# A helical minibinder and the aromatic face of a VOC domain

A tryptophan stands out from one strand of the target, a VOC domain-containing protein from Maribacter, sharing the site with several phenylalanines and polar loops. Every structure and outcome here is computed, not measured, with each effect judged at the interface of a predicted complex.

Target sequence: MIAWFEIPVADMERAQKFYKSILDVSITVNNFGEFVMGLFPDKQTVGQANGALVLHEQFVPSLTDGFLVYLACEDAAKVLDKVEKAGGQIIQPKTEIGEGHGFMGILKDTEGNRIAVHSNS

Starting binder: SDMELRGLFGLLMHAAFKMGDKEIMAKVRAGMENPSPDTLRELIEEMLKKAKDEKNRKFLRQLMRAFRKLIEEERNN

A model of the two together, with the target as the first chain:
């Protein structure tokens, strides 16, 4: 189980709008001094967060650097179908992983990050 | 709030990863599962004593300021 994930952003408002649009989630933005964080709600634990958009000088958006974040969703195609309208780019459309491991796809967000989505159907 | 506290623990995990210290990583992971302000403060202080990289030390000092701001706001309600 993922304990915590972080997505670096250059423009918090733009990134918040993008992820709210494609994932249909409420992202809570908080200022913590030198950190600005957009908290993703944990669907299993009400009132908890399982990851964040992070605006900070040490968090640099990148298409090619760092680990690939996998965001769980109900249907990868539904998320990916919203990406271009929301200002992102589809890098890999919904693709079956095989052997009952579900489906995945890859997008480029408005900040320049490469992000994966995963669904069971 | 619990979401905000968990967010600060997430930032602490980032710093812990940079240190490469297995004991610290285990403590931060455990604290993330049951977040408390006291645990967060103690871990930041412990990590500041051990961290050698100045970029990571600056990050931790910023995180301590963020923590103090969160606690102050919650006490002023």
């Amino acid at each position: 189980m993922i304990a915590w994930f972080e997505i670096p952003v250059a423009d918090m408002e733009r990134a918040q709008k993008f992820y709210k649009s494609i994932l249909d989630v409420s992202i809570t933005v908080n200022n913590f001094g030198e950190f600005v964080m957009g908290l993703f709600p944990d669907k299993q634990t009400v009132g908890q967060a399982n990851g964040a958009l992070v605006l900070h000088e040490q968090f640099v958006p990148s298409l090619t650097d760092g680990f690939l974040v996998y965001l769980a969703c109900e249907d990868a195609a539904k998320v990916l179908d919203k990406v271009e309208k929301a200002g992102g780019q589809i890098i890999q459309p919904k693709t079956e992983i095989g052997e009952g491991h579900g489906f995945m796809g890859i997008l480029k967000d408005t900040e320049g990050n490469r992000i994966a989505v995963h669904s069971n159907s | 709030s619990d979401m905000e506290l968990r967010g600060l623990f997430g930032l602490l995990m980032h710093a812990a990863f940079k240190m490469g210290d297995k004991e610290i990583m285990a403590k931060v992971r455990a604290g993330m599962e049951n977040p408390s302000p006291d645990t967060l403060r103690e871990l930041i202080e412990e990590m500041l004593k051990k961290a050698k990289d100045e970029k990571n030390r600056k990050f931790l000092r910023q995180l301590m300021r963020a923590f103090r701001k969160l606690i102050e706001e919650e006490r002023n309600n």

Each round makes one or more substitutions in the baseline, the best binder so far.

## The helix 4 face

How does the binder fare with L63→N? Predicted affinity decreases sharply. The leucine, on helix 4, rests against target F35, whereas the asparagine variant cannot be placed reliably on the target. A polar amide is probably a poor neighbour for that ring.

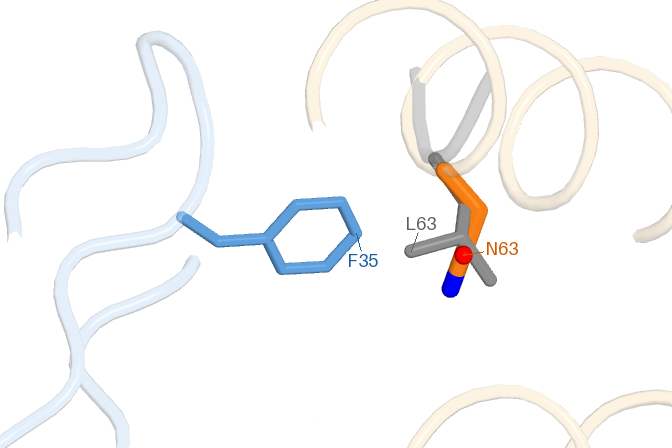
L63→N beside target F35, with the old side chain gray, the new one orange and the target blue. These views use one predicted model apiece and draw its polar contacts as dashes; the discussion ignores those that don't recur across predictions.

What about D2→H, L63→Q and R65→K together? They come out far behind in the prediction. Originally, binder D2 grazes target G47 and Q48, binder L63 meets target F35, and binder R65 forms a salt bridge with target E34. The variant has no dependable binding geometry. Another amide at position 63 is a plausible cause, though its effect is not isolated.

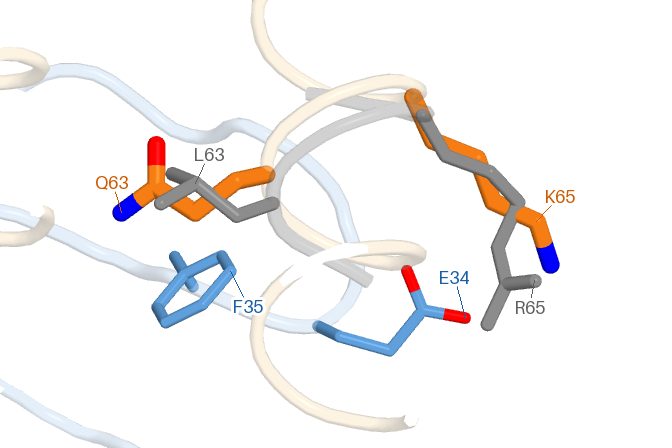
L63→Q and R65→K near target E34 and F35.

## Helix 1 and the tryptophan strand

What does M13→R do? It is predicted to strengthen binding greatly and becomes the baseline. The methionine on helix 1 has no lasting target contact, but arginine lies against target W4 and hydrogen-bonds to its backbone. Elsewhere, binder E33 gains contact with target I2, and binder L11 leaves target V54. The benefit probably comes from a hydrogen-bond donor long enough to reach the strand.

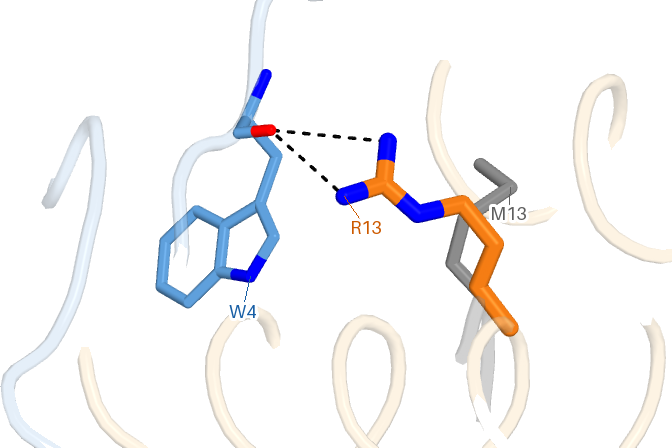
M13→R beside target W4.

## The phenylalanines and neighbouring loops

How does A66→R compare with this baseline? It is expected to hurt badly. The helix 4 alanine sits against target F32, and with arginine no trustworthy arrangement emerges. A long, charged side chain likely fits poorly where a methyl group meets a ring.

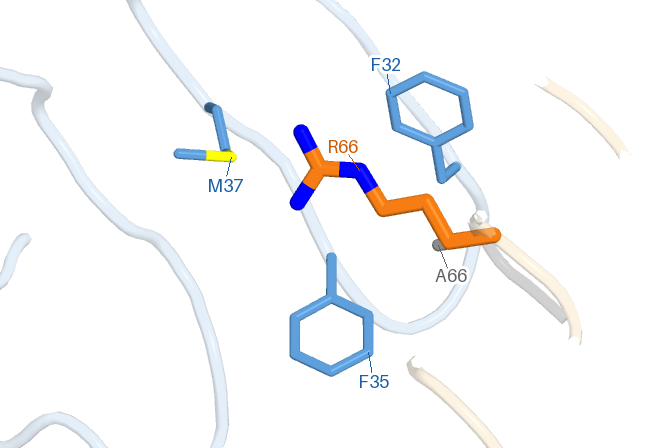
A66→R with target F32, F35 and M37.

What follows from K55→R, earlier on the same helix? Predicted affinity is about the same, and lysine stays. Both residues make a backbone hydrogen bond to target Q58, although arginine loses the accompanying packing. A bond made through the main chain plausibly depends little on the side chain.

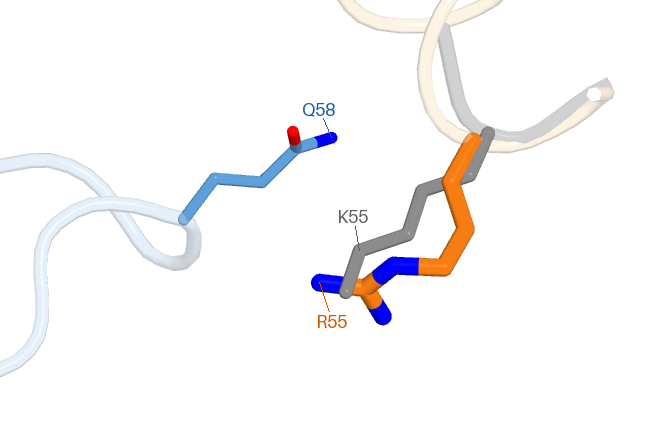
K55→R beside target Q58.

Where do E4→K, R6→I and F59→H leave the design? It falls far behind in the prediction. In the baseline, binder E4 hydrogen-bonds to target N30, and binder R6 touches target W4 and bonds to the target's A49 backbone. Binder F59 nestles among target F35, H56, Q58 and F59. The variant's placement is uncertain. A more polar ring in that pocket may be costly, but any of the substitutions could be responsible.

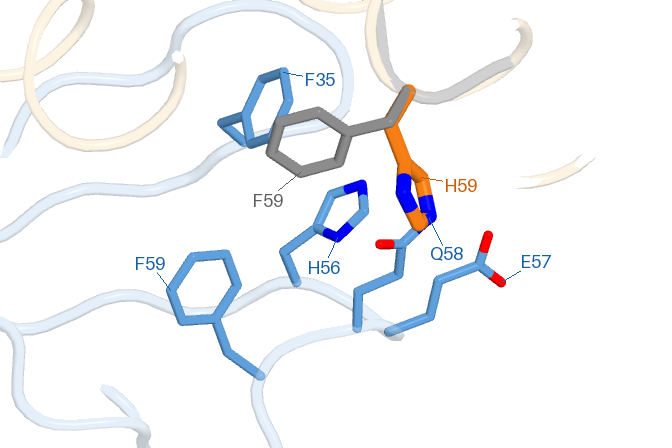
F59→H, laid onto the earlier design's pose, with target F35, H56, E57, Q58 and F59.

What happens with L63→V? The substitution is predicted to weaken binding, so leucine remains. Valine lies against target F35, which leucine only brushes in this baseline. Binder M3 also moves from target L39, G47 and Q48 to target W4, D42 and N50. These contacts do not explain the loss; valine's lower preference for helices might.

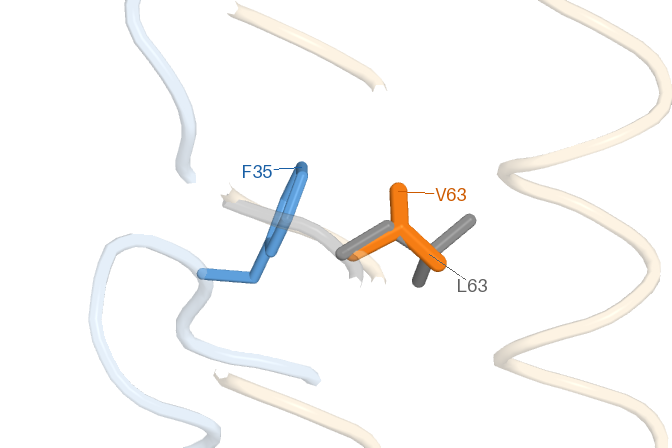
L63→V beside target F35.

What is the combined effect of E4→Q, R6→M and K69→I? They are predicted to improve binding, and all enter the baseline. Binder Q4 keeps the hydrogen bond to target N30 and the packing against target N30 and F32. Binder M6 stays on target W4 but gives up arginine's backbone bond to target A49. Position 69 trades a hydrogen bond to the target's N31 backbone for contact with target F32, and binder M3 shifts toward target W4 and N50. Less charge around the aromatic rings may suit this surface, though no single substitution can take the credit.

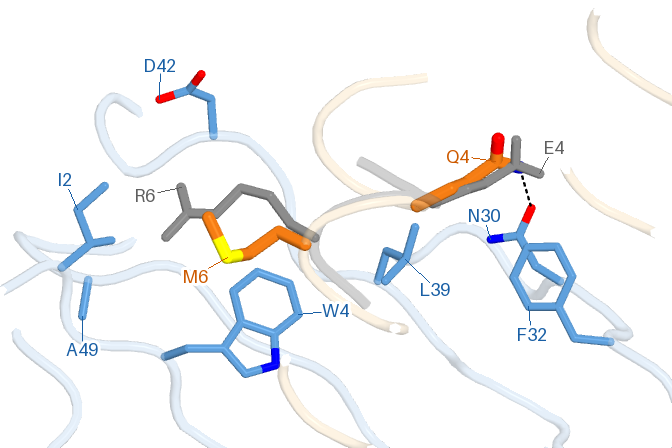
E4→Q and R6→M with target residues including W4, N30, F32 and A49.

How do L11→I, M32→I and A66→E fare? Predicted affinity decreases steeply. Beforehand, binder L11 contacts target F35, M37 and F59, binder M32 on helix 2 meets target W4, and binder A66 touches target F32 and F35. Afterwards, the complex cannot be modelled with confidence. Glutamate, like arginine earlier, may bring too much bulk and charge to position 66, although the isoleucines could also disturb packing.

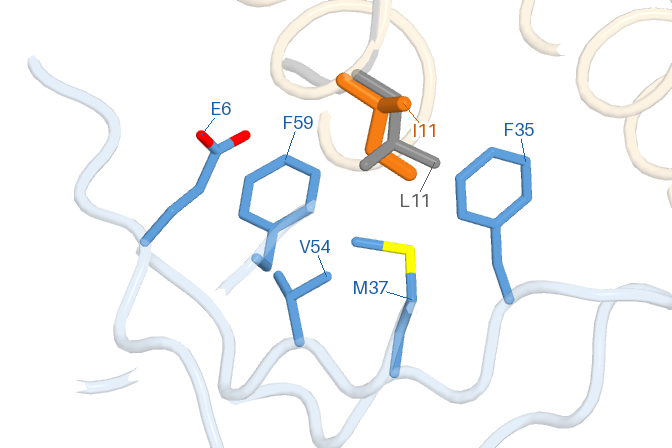
L11→I, laid onto the earlier design's pose, with target E6, F35, M37, V54 and F59.

## The middle of helix 1

What does R13→W do beside the target's tryptophan? It is predicted to impair binding severely. Arginine's hydrogen bond to the backbone of target W4 disappears, and the new ring finds no stable contact. Binder H14 also switches its hydrogen bond from target Q58 to target E6. Both methionine and tryptophan trail arginine here, suggesting that the backbone bond matters more than hydrophobic bulk.

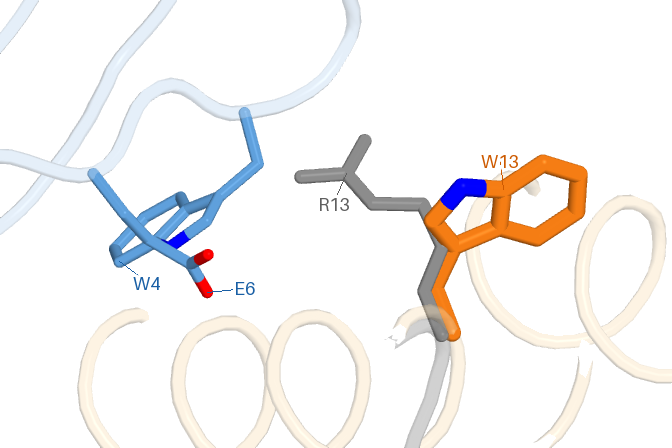
R13→W near target W4 and E6.

And G10→T with R29→A and L70→V? This set is expected to hurt greatly. Binder G10 only skims target W4 and E6, while threonine presses against both and hydrogen-bonds to the glutamate. Position 29 has no lasting target contact either way, and position 70 stays on target F32. However, binder Q4 loses its packing against target N30, and binder H14 its bond to target Q58. Threonine may nudge helix 1 out of place, but this round cannot separate the causes.

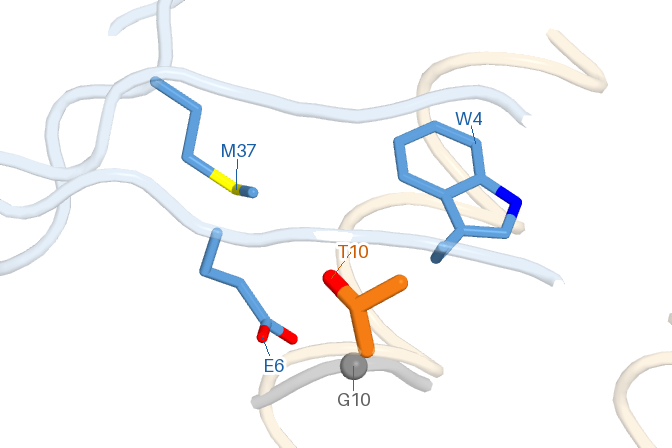
G10→T with target W4, E6 and M37.

## Helix 4 and the edges of the interface

What comes of F59→A in the binder? Predicted affinity decreases by a wide margin. Phenylalanine fills the space among target F35, H56, Q58 and F59, whereas alanine scarcely reaches its walls. Target Q58 also loses its hydrogen bond from binder H14 and its packing with binder K55. Removing the ring probably leaves a cavity and loosens the surrounding contacts.

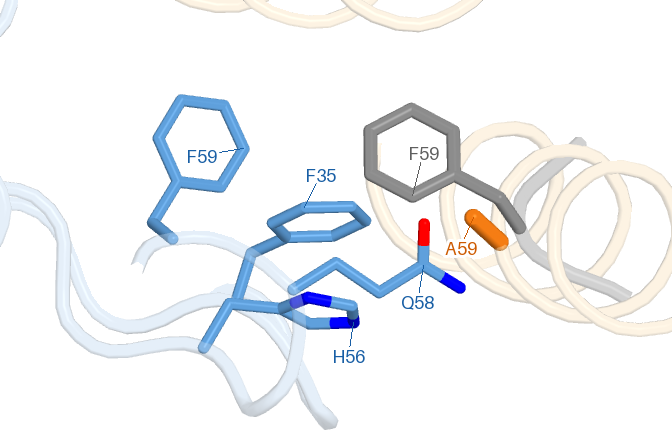
F59→A with target F35, H56, Q58 and F59.

How does the combination F59→Y, R65→W and L70→F compare? It comes out roughly level in the prediction and is not kept. Tyrosine preserves the pocket contacts, and binder F70 meets target F32 as leucine does. Position 65 exchanges its salt bridge with target E34 for a glancing touch on target G33. Binder L11 gains target V54, while binder L8 loses target F32 and binder K18 its bond to target Q58. Gains and losses may cancel.

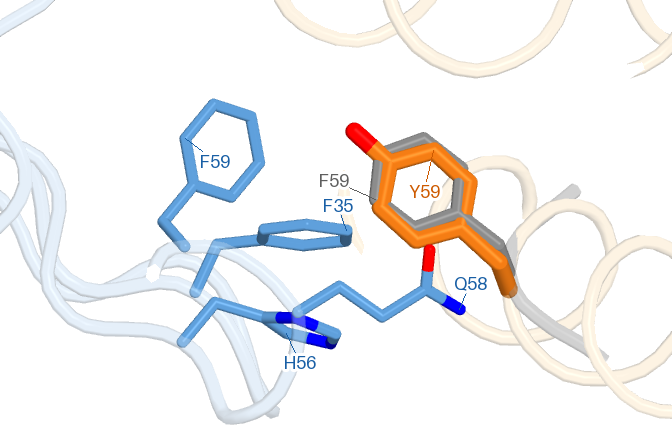
F59→Y among target F35, H56, Q58 and F59.

What does I69→L do? Predicted binding is essentially unchanged, so isoleucine stays. Either isomer rests on target F32, although binder L8 loses contact with that ring in the variant. Position 69 seems to accept both nonpolar shapes.

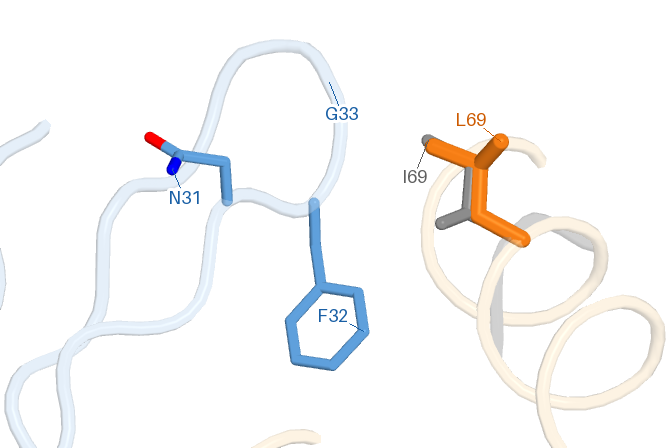
I69→L near target N31, F32 and G33.

What about A51→V, in a binder loop? It is expected to make little difference, and the baseline stands. Neither residue holds a target contact, which probably explains the tolerance, even though binder K18 loses its hydrogen bond to target Q58.

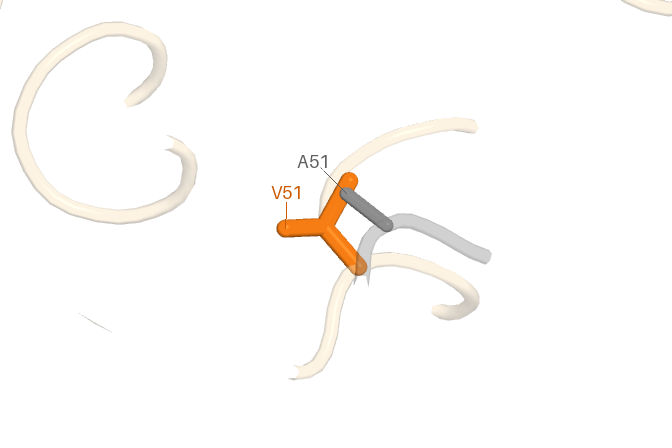
A51→V, with no target residue close enough to draw.

Where do Q4→R, E33→K and F59→Y lead? Predicted affinity holds about steady, and none is carried forward. Binder R4 loses the hydrogen bond to target N30 but still lies against target N30 and F32, adding target L39. Binder K33 settles on target I2, which glutamate only grazes, and tyrosine again keeps the pocket contacts. The added packing may offset the missing bond.

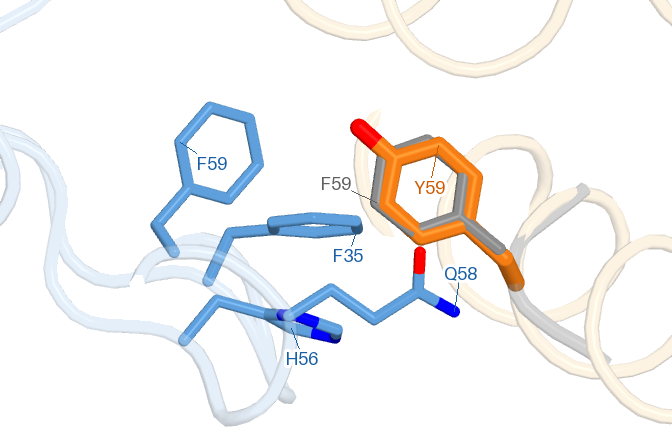
F59→Y with target F35, H56, Q58 and F59.

## The whole interface

The best design carries M13→R, E4→Q, R6→M and K69→I. It comes out far ahead of the starting binder in the prediction, with a confidently modelled interface.

Final binder: SDMQLMGLFGLLRHAAFKMGDKEIMAKVRAGMENPSPDTLRELIEEMLKKAKDEKNRKFLRQLMRAFRILIEEERNN

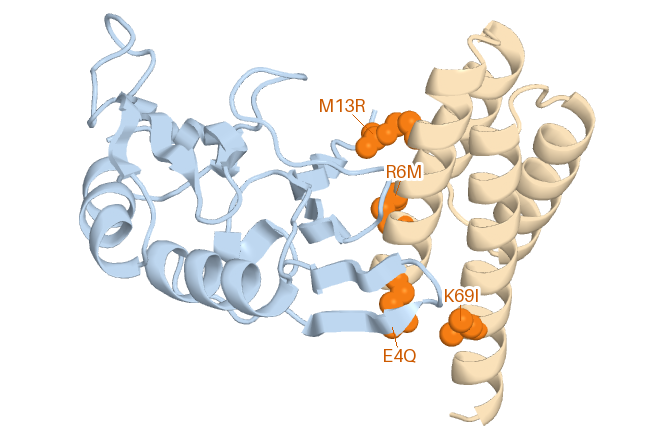
The final complex, with the target pale blue, the binder pale orange and side chains that differ from the start as orange spheres.

The predictions favor arginine at binder position 13, bonding to the backbone of target W4, and a large aromatic at binder position 59, among target F35, H56, Q58 and F59. Phenylalanine suits that pocket, and tyrosine appears tolerated in combinations. Leucine is preferred at position 63 and small alanine at 66, while isoleucine or leucine at 69 covers target F32.

In the favored design, binder methionines surround target W4, binder L11 lies against target F35, M37 and F59, and binder K58 and R65 pair with target E57 and E34, although none of these is tested alone. The predictions argue against hydrophobic replacements at binder position 13, a small residue at 59, valine and probably amides at 63, and bulky charged side chains at 66.